# Changing a minibinder against a DinB family protein

The target was a DinB family protein from Rhodobacterales, possibly a single domain of it.

Target sequence: MISVDYARTMARYNAWQNGWVAKAVQSMKPADVTKDRGAFFGSIFGTLNHLLWGDQMWLSRLADMPPPAGKITTAQDTAKHCKTVAQWAADRSRTDGQIRVWADGLRPIHLRGDLTWHSAVVDGPISQSMTMCIVTMFNHQIHHRGQVHAMLTAAGVKTADTDLPFMPDTV

Starting binder, 73 residues: NRELRRKIRRLMRKLRKAVKKGALPADYFALKISLMQSVRALKEAMRASGGSDPESDEVIAAAEKLLAESPVH

Backbone model:
Amino acid sequence: MISVDYARTMARYNAWQNGWVAKAVQSMKPADVTKDRGAFFGSIFGTLNHLLWGDQMWLSRLADMPPPAGKITTAQDTAKHCKTVAQWAADRSRTDGQIRVWADGLRPIHLRGDLTWHSAVVDGPISQSMTMCIVTMFNHQIHHRGQVHAMLTAAGVKTADTDLPFMPDTV
Amino acid sequence: NRELRRKIRRLMRKLRKAVKKGALPADYFALKISLMQSVRALKEAMRASGGSDPESDEVIAAAEKLLAESPVH
């Protein structure tokens, strides 16, 4: 379904995209970042928080990293994952680095078979194709970043390149 | 088929409750993927036995409707 090079490229793409998003939201007034714009997670910040939370959950399964801290009991709680833009930016940068390290450590053998994890709401283990899980994480990033891009442009905020071929070799 | 139908019904009840209370996205994901996989297993079991089973057809239809009504984000 995918190669190791796909995963490494998408990990770089994620970090590249989040980099300009972070600069954009750090330059905005906090009220504009948290404003309810009718998105599924309400605001730019709510959507960014949910996305970060989702990546940290995927890393906990893919790379045996700790799951996100705190009491998150509802979908709305994920939109409140980080309290400030500064906290979000720091955590986003660290998480992007962790995804890159994980992707750099991937070998073709790791892409065979299933990823298995557990959830309290389901009896027994949950298994899903490893490549399906990896693609889901990256697609989820693109999906929610698309929502953020739409809100940023509607707010008159200048954005950057989104197409993969324009990713700098230095990323 | 009967054990698979019971598992599917149990997962459906859990998923409906999770939808109603706005449960954690990770719990949503776990319930949906387990329900979907159980429906696939029942379809395969029916095909392997060569039989049509109205009770299983009804459960599959209900589960697929619930899955479609319960998107994960």

The target's site included helical residues W53, M57, W58 and R61, a stretch from I72 to A75, and strands and a loop spanning W117 to Q128. It also took in F40, F41 and histidines H50, H140, H143 and H144.

All structures and binding outcomes here were computed rather than measured. Each design was made from, and compared with, the best so far, called the baseline.

## H73Q

The binder's last residue, H73, rested against target F40 and F41, its backbone hydrogen bonding to target H50 and H140. The H73Q variant showed essentially unchanged predicted binding and was not kept. Glutamine lost those bonds but still met both phenylalanines, suggesting that this packing needed no ring.

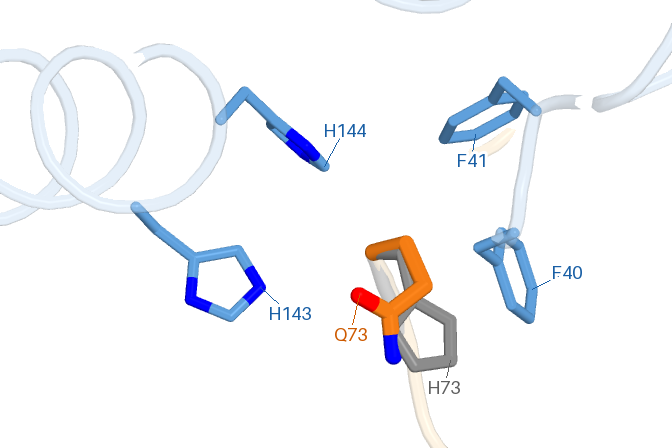
H73Q near target F40 and F41, with the old side chain gray, the new one orange and target residues blue. Each close-up shows one of several predicted models, with close polar atoms joined by dashes; a bond that most other predictions lack is treated as absent in the text.

## G22V and L24H

In the loop between the binder's first two helices, G22 grazed target T73 to A75, while L24 packed against target W53, I72 and T73 and bonded to the T73 backbone. G22V and L24H yielded a looser predicted binder and were discarded. No reliable pose emerged, so lost loop flexibility and lost hydrophobic packing remained guesses.

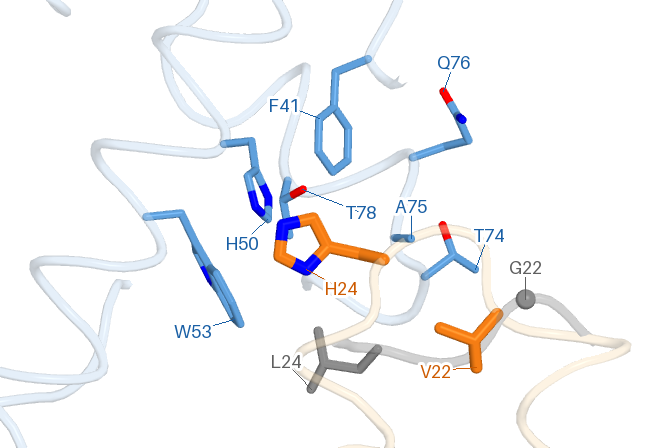
G22V and L24H, laid onto the earlier pose, near target W53, T74 and A75.

## A30S and Q37N

On binder helix 2, A30 lightly touched target S119, V121, V122 and I126, and Q37 hydrogen bonded to the backbone of target S127. Predicted affinity after A30S and Q37N stood above the baseline's, and both were carried forward.

Serine added a hydrogen bond to target W117, and the shorter asparagine preserved the S127 bond. Binder A26 and I33 gained packing on target M57 and I126, respectively. A small hydroxyl plausibly suited this spot, although neither change was tested alone.

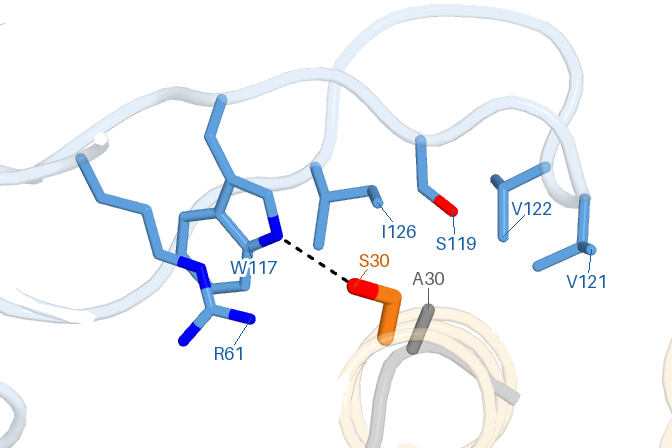
A30S among target W117, S119, V121, V122 and I126.

## K21A and P25L

Binder K21, on helix 1, had no steady partner, whereas P25, opening helix 2, lay against target W53, T74, A75 and T78. The K21A and P25L variant showed poorer predicted binding and was dropped. Alanine made no steady contact either, and leucine only skimmed the target. Proline's compact, rigid ring may have helped seat the helix.

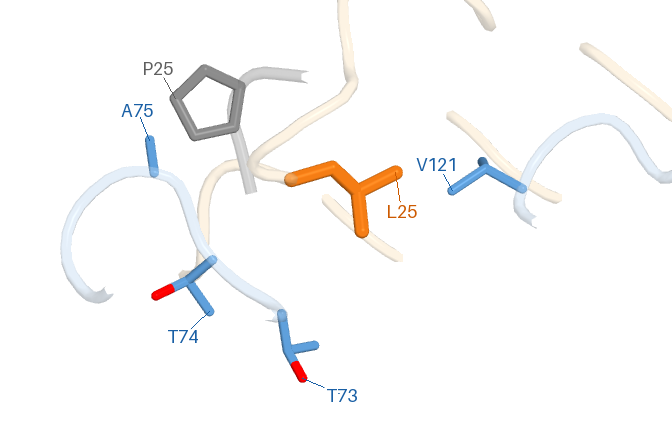
P25L near target T73, T74, A75 and V121, with the old binder laid onto the new pose.

## R10N and D27Y

R10, on binder helix 1, formed a salt bridge with target D123, and D27, on helix 2, touched target V121. Applying R10N and D27Y yielded a looser binder in the prediction, so the baseline stayed. Tyrosine still met V121, but asparagine lost the bridge, a possible cause of the decline.

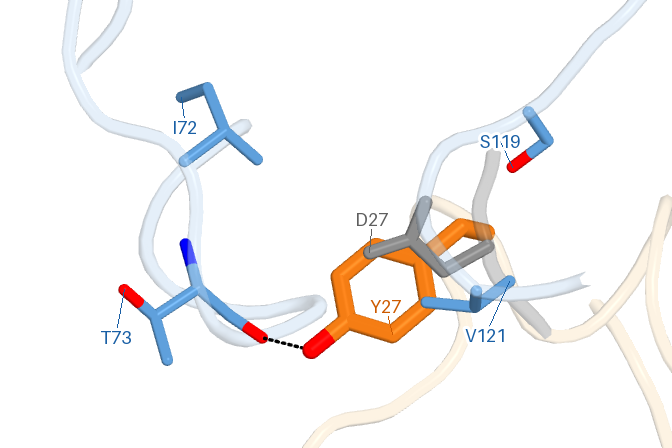
D27Y near target I72, T73, S119 and V121.

## A26D

A26, early in binder helix 2, sat against target W53 and M57. Computed affinity after A26D stood about level with the baseline's, and alanine was retained. Aspartate traded the W53 contact for a salt bridge with target R61, while binder H73 lost its bond to target H140. Gains and losses may have cancelled.

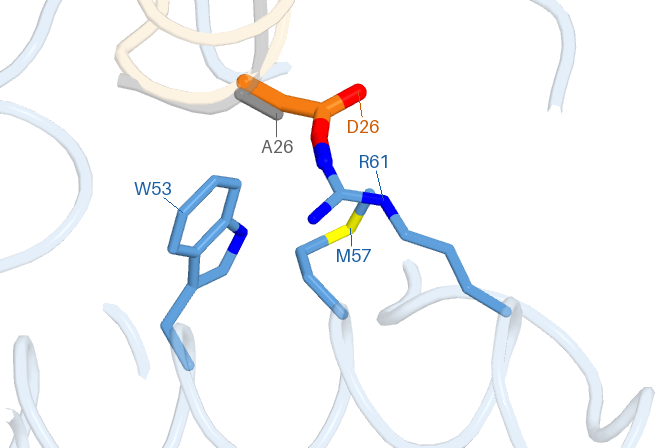
A26D beside target W53, M57 and R61.

## K14R and H73Q

K14, on binder helix 1, hydrogen bonded to the backbone of target V121, while the terminal H73 contacted target F40, H50 and H140. The K14R and H73Q variant showed far better predicted binding and became the baseline.

Arginine kept the bond, packed on V121 and formed a salt bridge with target D123, which binder R10 released. Its broad guanidinium group can serve several partners at once. Glutamine touched target F40 and F41, its backbone bonding to target H50, H140 and H144. H73Q alone had been neutral on an earlier baseline, so the gain probably involved arginine or the combination.

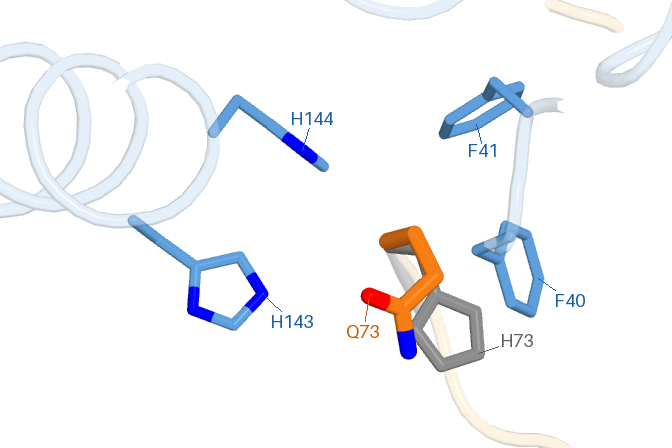
H73Q beside target F40, F41, H143 and H144.

## A23L and L24I

In the binder's loop, A23 brushed target T74, and L24 now shared a backbone hydrogen bond with target A75. A23L and L24I yielded a looser predicted binder and were set aside. The new leucine packed on T74, and isoleucine kept the bond while packing on A75. These added contacts did not explain the decline.

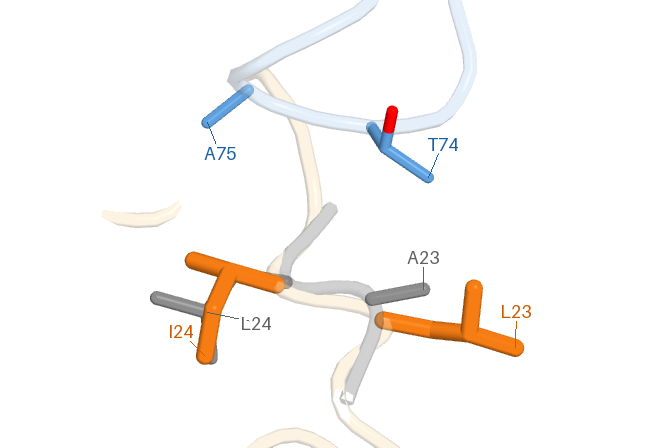
A23L and L24I beside target T74 and A75.

## Q73K

Binder Q73 packed on target F40 and F41 and bonded through its backbone to the target's histidines. Predicted affinity after Q73K stood far below the baseline's, so glutamine stayed. Lysine retained only the F40 contact. A positive side chain seemingly suited this aromatic, histidine-rich patch less than glutamine or the usually uncharged histidine.

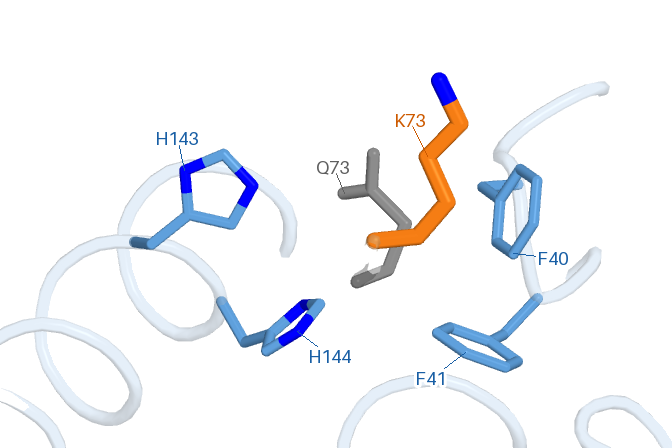
Q73K near target F40, F41, H143 and H144.

## S30I

S30, on binder helix 2, hydrogen bonded to target W117. The S30I variant showed far poorer computed binding and was rejected. Isoleucine packed on target W117 and I126 but could not make that bond, and binder F29 lost its own W117 contact. The branched side chain probably crowded a space that had accommodated alanine and serine.

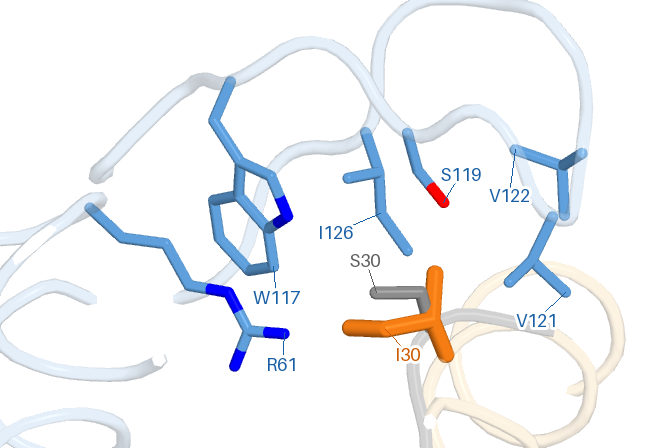
S30I among target W117, S119, V121, V122 and I126.

## A26F and N37R

On binder helix 2, A26 touched target W53, I72 and T74 and shared a backbone bond with T73, while N37 bonded to the backbone of target S127. A26F and N37R yielded a far looser predicted binder, and neither was kept.

Arginine preserved the S127 bond. Phenylalanine reached target W53, M57, W58 and R61 but left I72 to T74, and neighboring contacts shifted. Its bulk may have displaced the helix, though arginine could also have contributed.

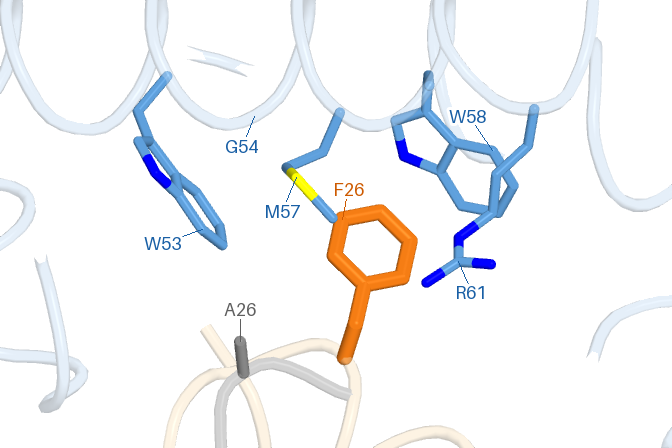
A26F near target W53, M57, W58 and R61, with the old binder laid onto the new pose.

## L24Y and F29P

Binder L24 bonded to the backbone of target A75, and F29, within helix 2, lay against target W58 and W117. Modelled affinity after L24Y and F29P stood below that of the baseline, which remained. Tyrosine kept the backbone bond, but proline had no steady contact. Lost aromatic packing and proline's tendency to distort a helix from within were plausible costs.

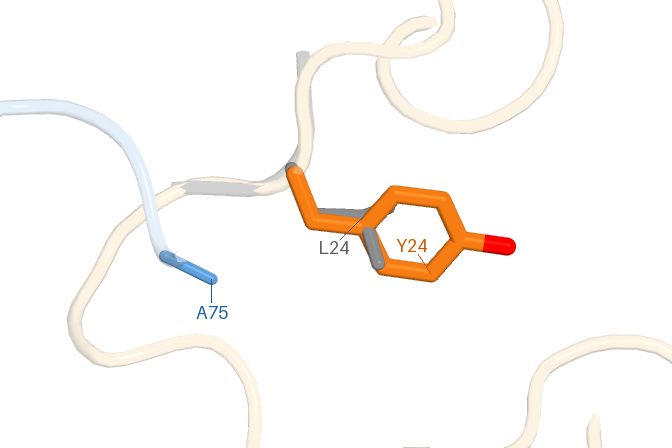
L24Y beside target A75.

## L24Q and A26M

Binder L24 and A26 together engaged target W53 and I72 to A75. The L24Q and A26M variant showed poorer predicted binding and was dropped. Glutamine touched target I72 but lost the A75 bond, while methionine met target W53, M57 and R61. Like phenylalanine, it gave up I72 to T74, again hinting that bulk was awkward there.

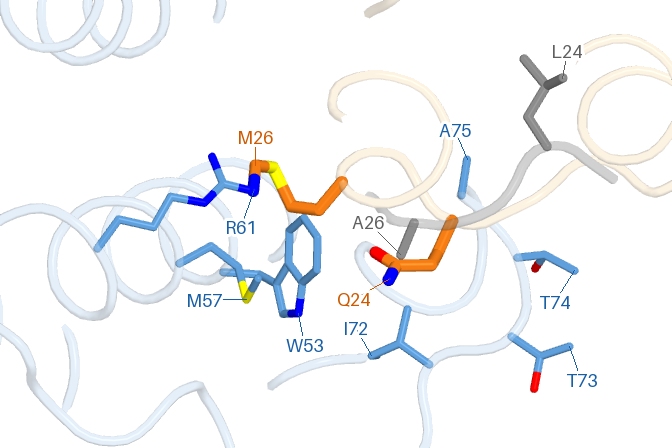
L24Q and A26M near target W53, M57, R61 and I72, with the old binder laid onto the new pose.

## R14L and F29Q

Binder R14 held target V121 and D123, and binder F29 met target W58 and W117. R14L and F29Q yielded a binder predicted to be far looser and were discarded. Leucine merely grazed V121. Glutamine kept W58 and hydrogen bonded to target R61, but lost W117. Losing either the polar anchor or the aromatic packing could have mattered.

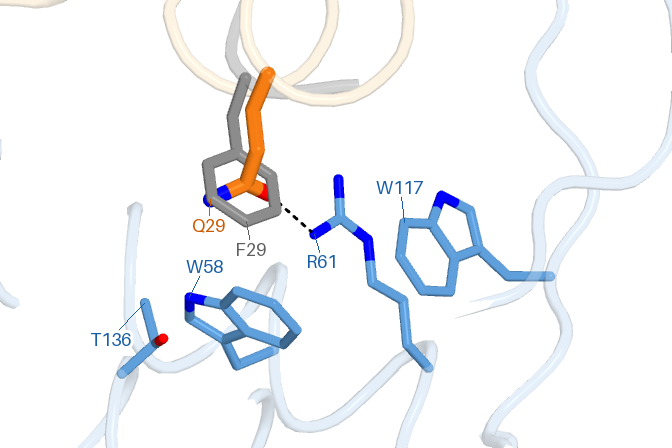
F29Q among target W58, R61, W117 and T136.

## L24K and M36R

Binder L24 made its backbone bond to target A75, while M36, on helix 2, scarcely reached target Q128. Predicted affinity after L24K and M36R stood far below the baseline's, and neither was adopted. The binder could not be placed reliably, so contacts could not explain the cost of swapping these hydrophobic residues for charged ones.

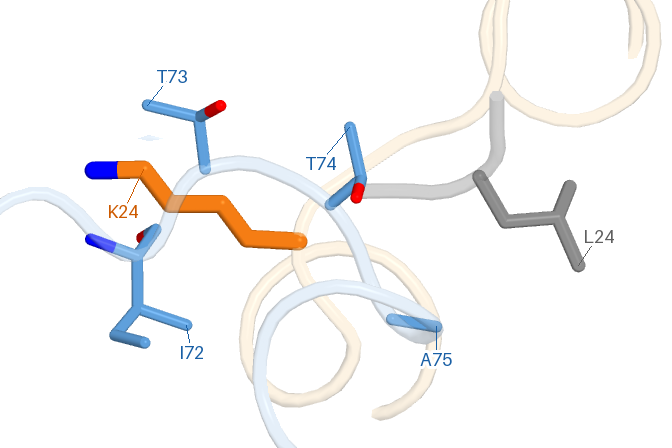
L24K, laid onto the earlier pose, near target I72 to A75.

## Y28I

Y28, on binder helix 2, had no steady contact with the target. The Y28I variant showed better predicted binding and became the baseline. Isoleucine made no steady contact either, but the nearby loop's contacts changed: binder G22 and A23 took over backbone bonding to target A75, and binder L24 packed on target W53. The benefit was probably indirect.

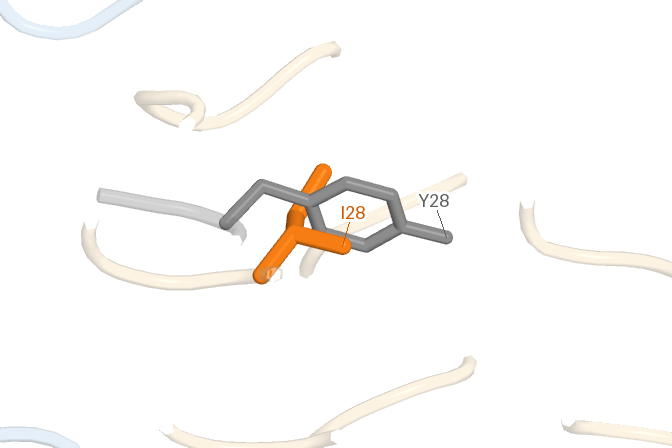
Y28I, with no target residue close enough to be drawn.

## What this target wants from a binder

The best design carried K14R, Y28I, A30S, Q37N and H73Q. It was predicted to bind far better than the start, with a confidently modelled interface.

Final sequence: NRELRRKIRRLMRRLRKAVKKGALPADIFSLKISLMNSVRALKEAMRASGGSDPESDEVIAAAEKLLAESPVQ

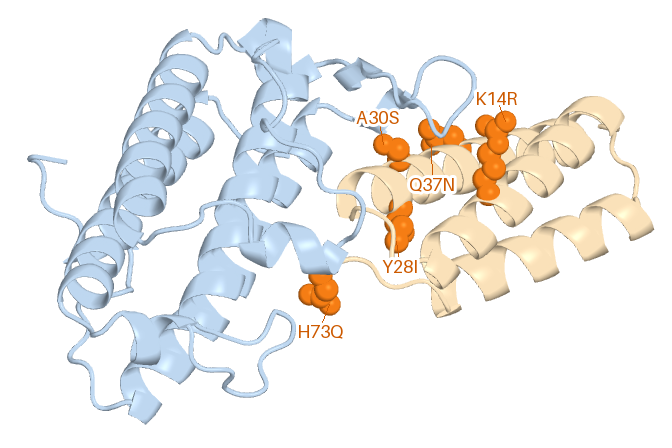
The final complex, with the target pale blue, the binder pale orange and changed side chains as orange spheres.

Along binder helix 2, the predictions favored phenylalanine at 29 against target W58 and W117, a small hydrogen bonding serine at 30, and asparagine at 37 facing the backbone of target S127. Binder L31, I33 and S34 added packing but were never varied. Elsewhere, the favored designs had arginine at 14 for target V121 and D123, and an uncharged residue at 73 for target F40, F41 and the histidines. They also retained binder G22, A23, L24, P25 and a small residue at 26, facing target W53 and I72 to A75, with isoleucine at 28 apparently helping indirectly.

The clearest things to avoid, according to the predictions, were isoleucine at 30 and lysine at 73, each tested alone. Paired changes also argued, less directly, against bulk at 26, altering the loop at 22 to 24, and replacing binder R14, P25 or F29.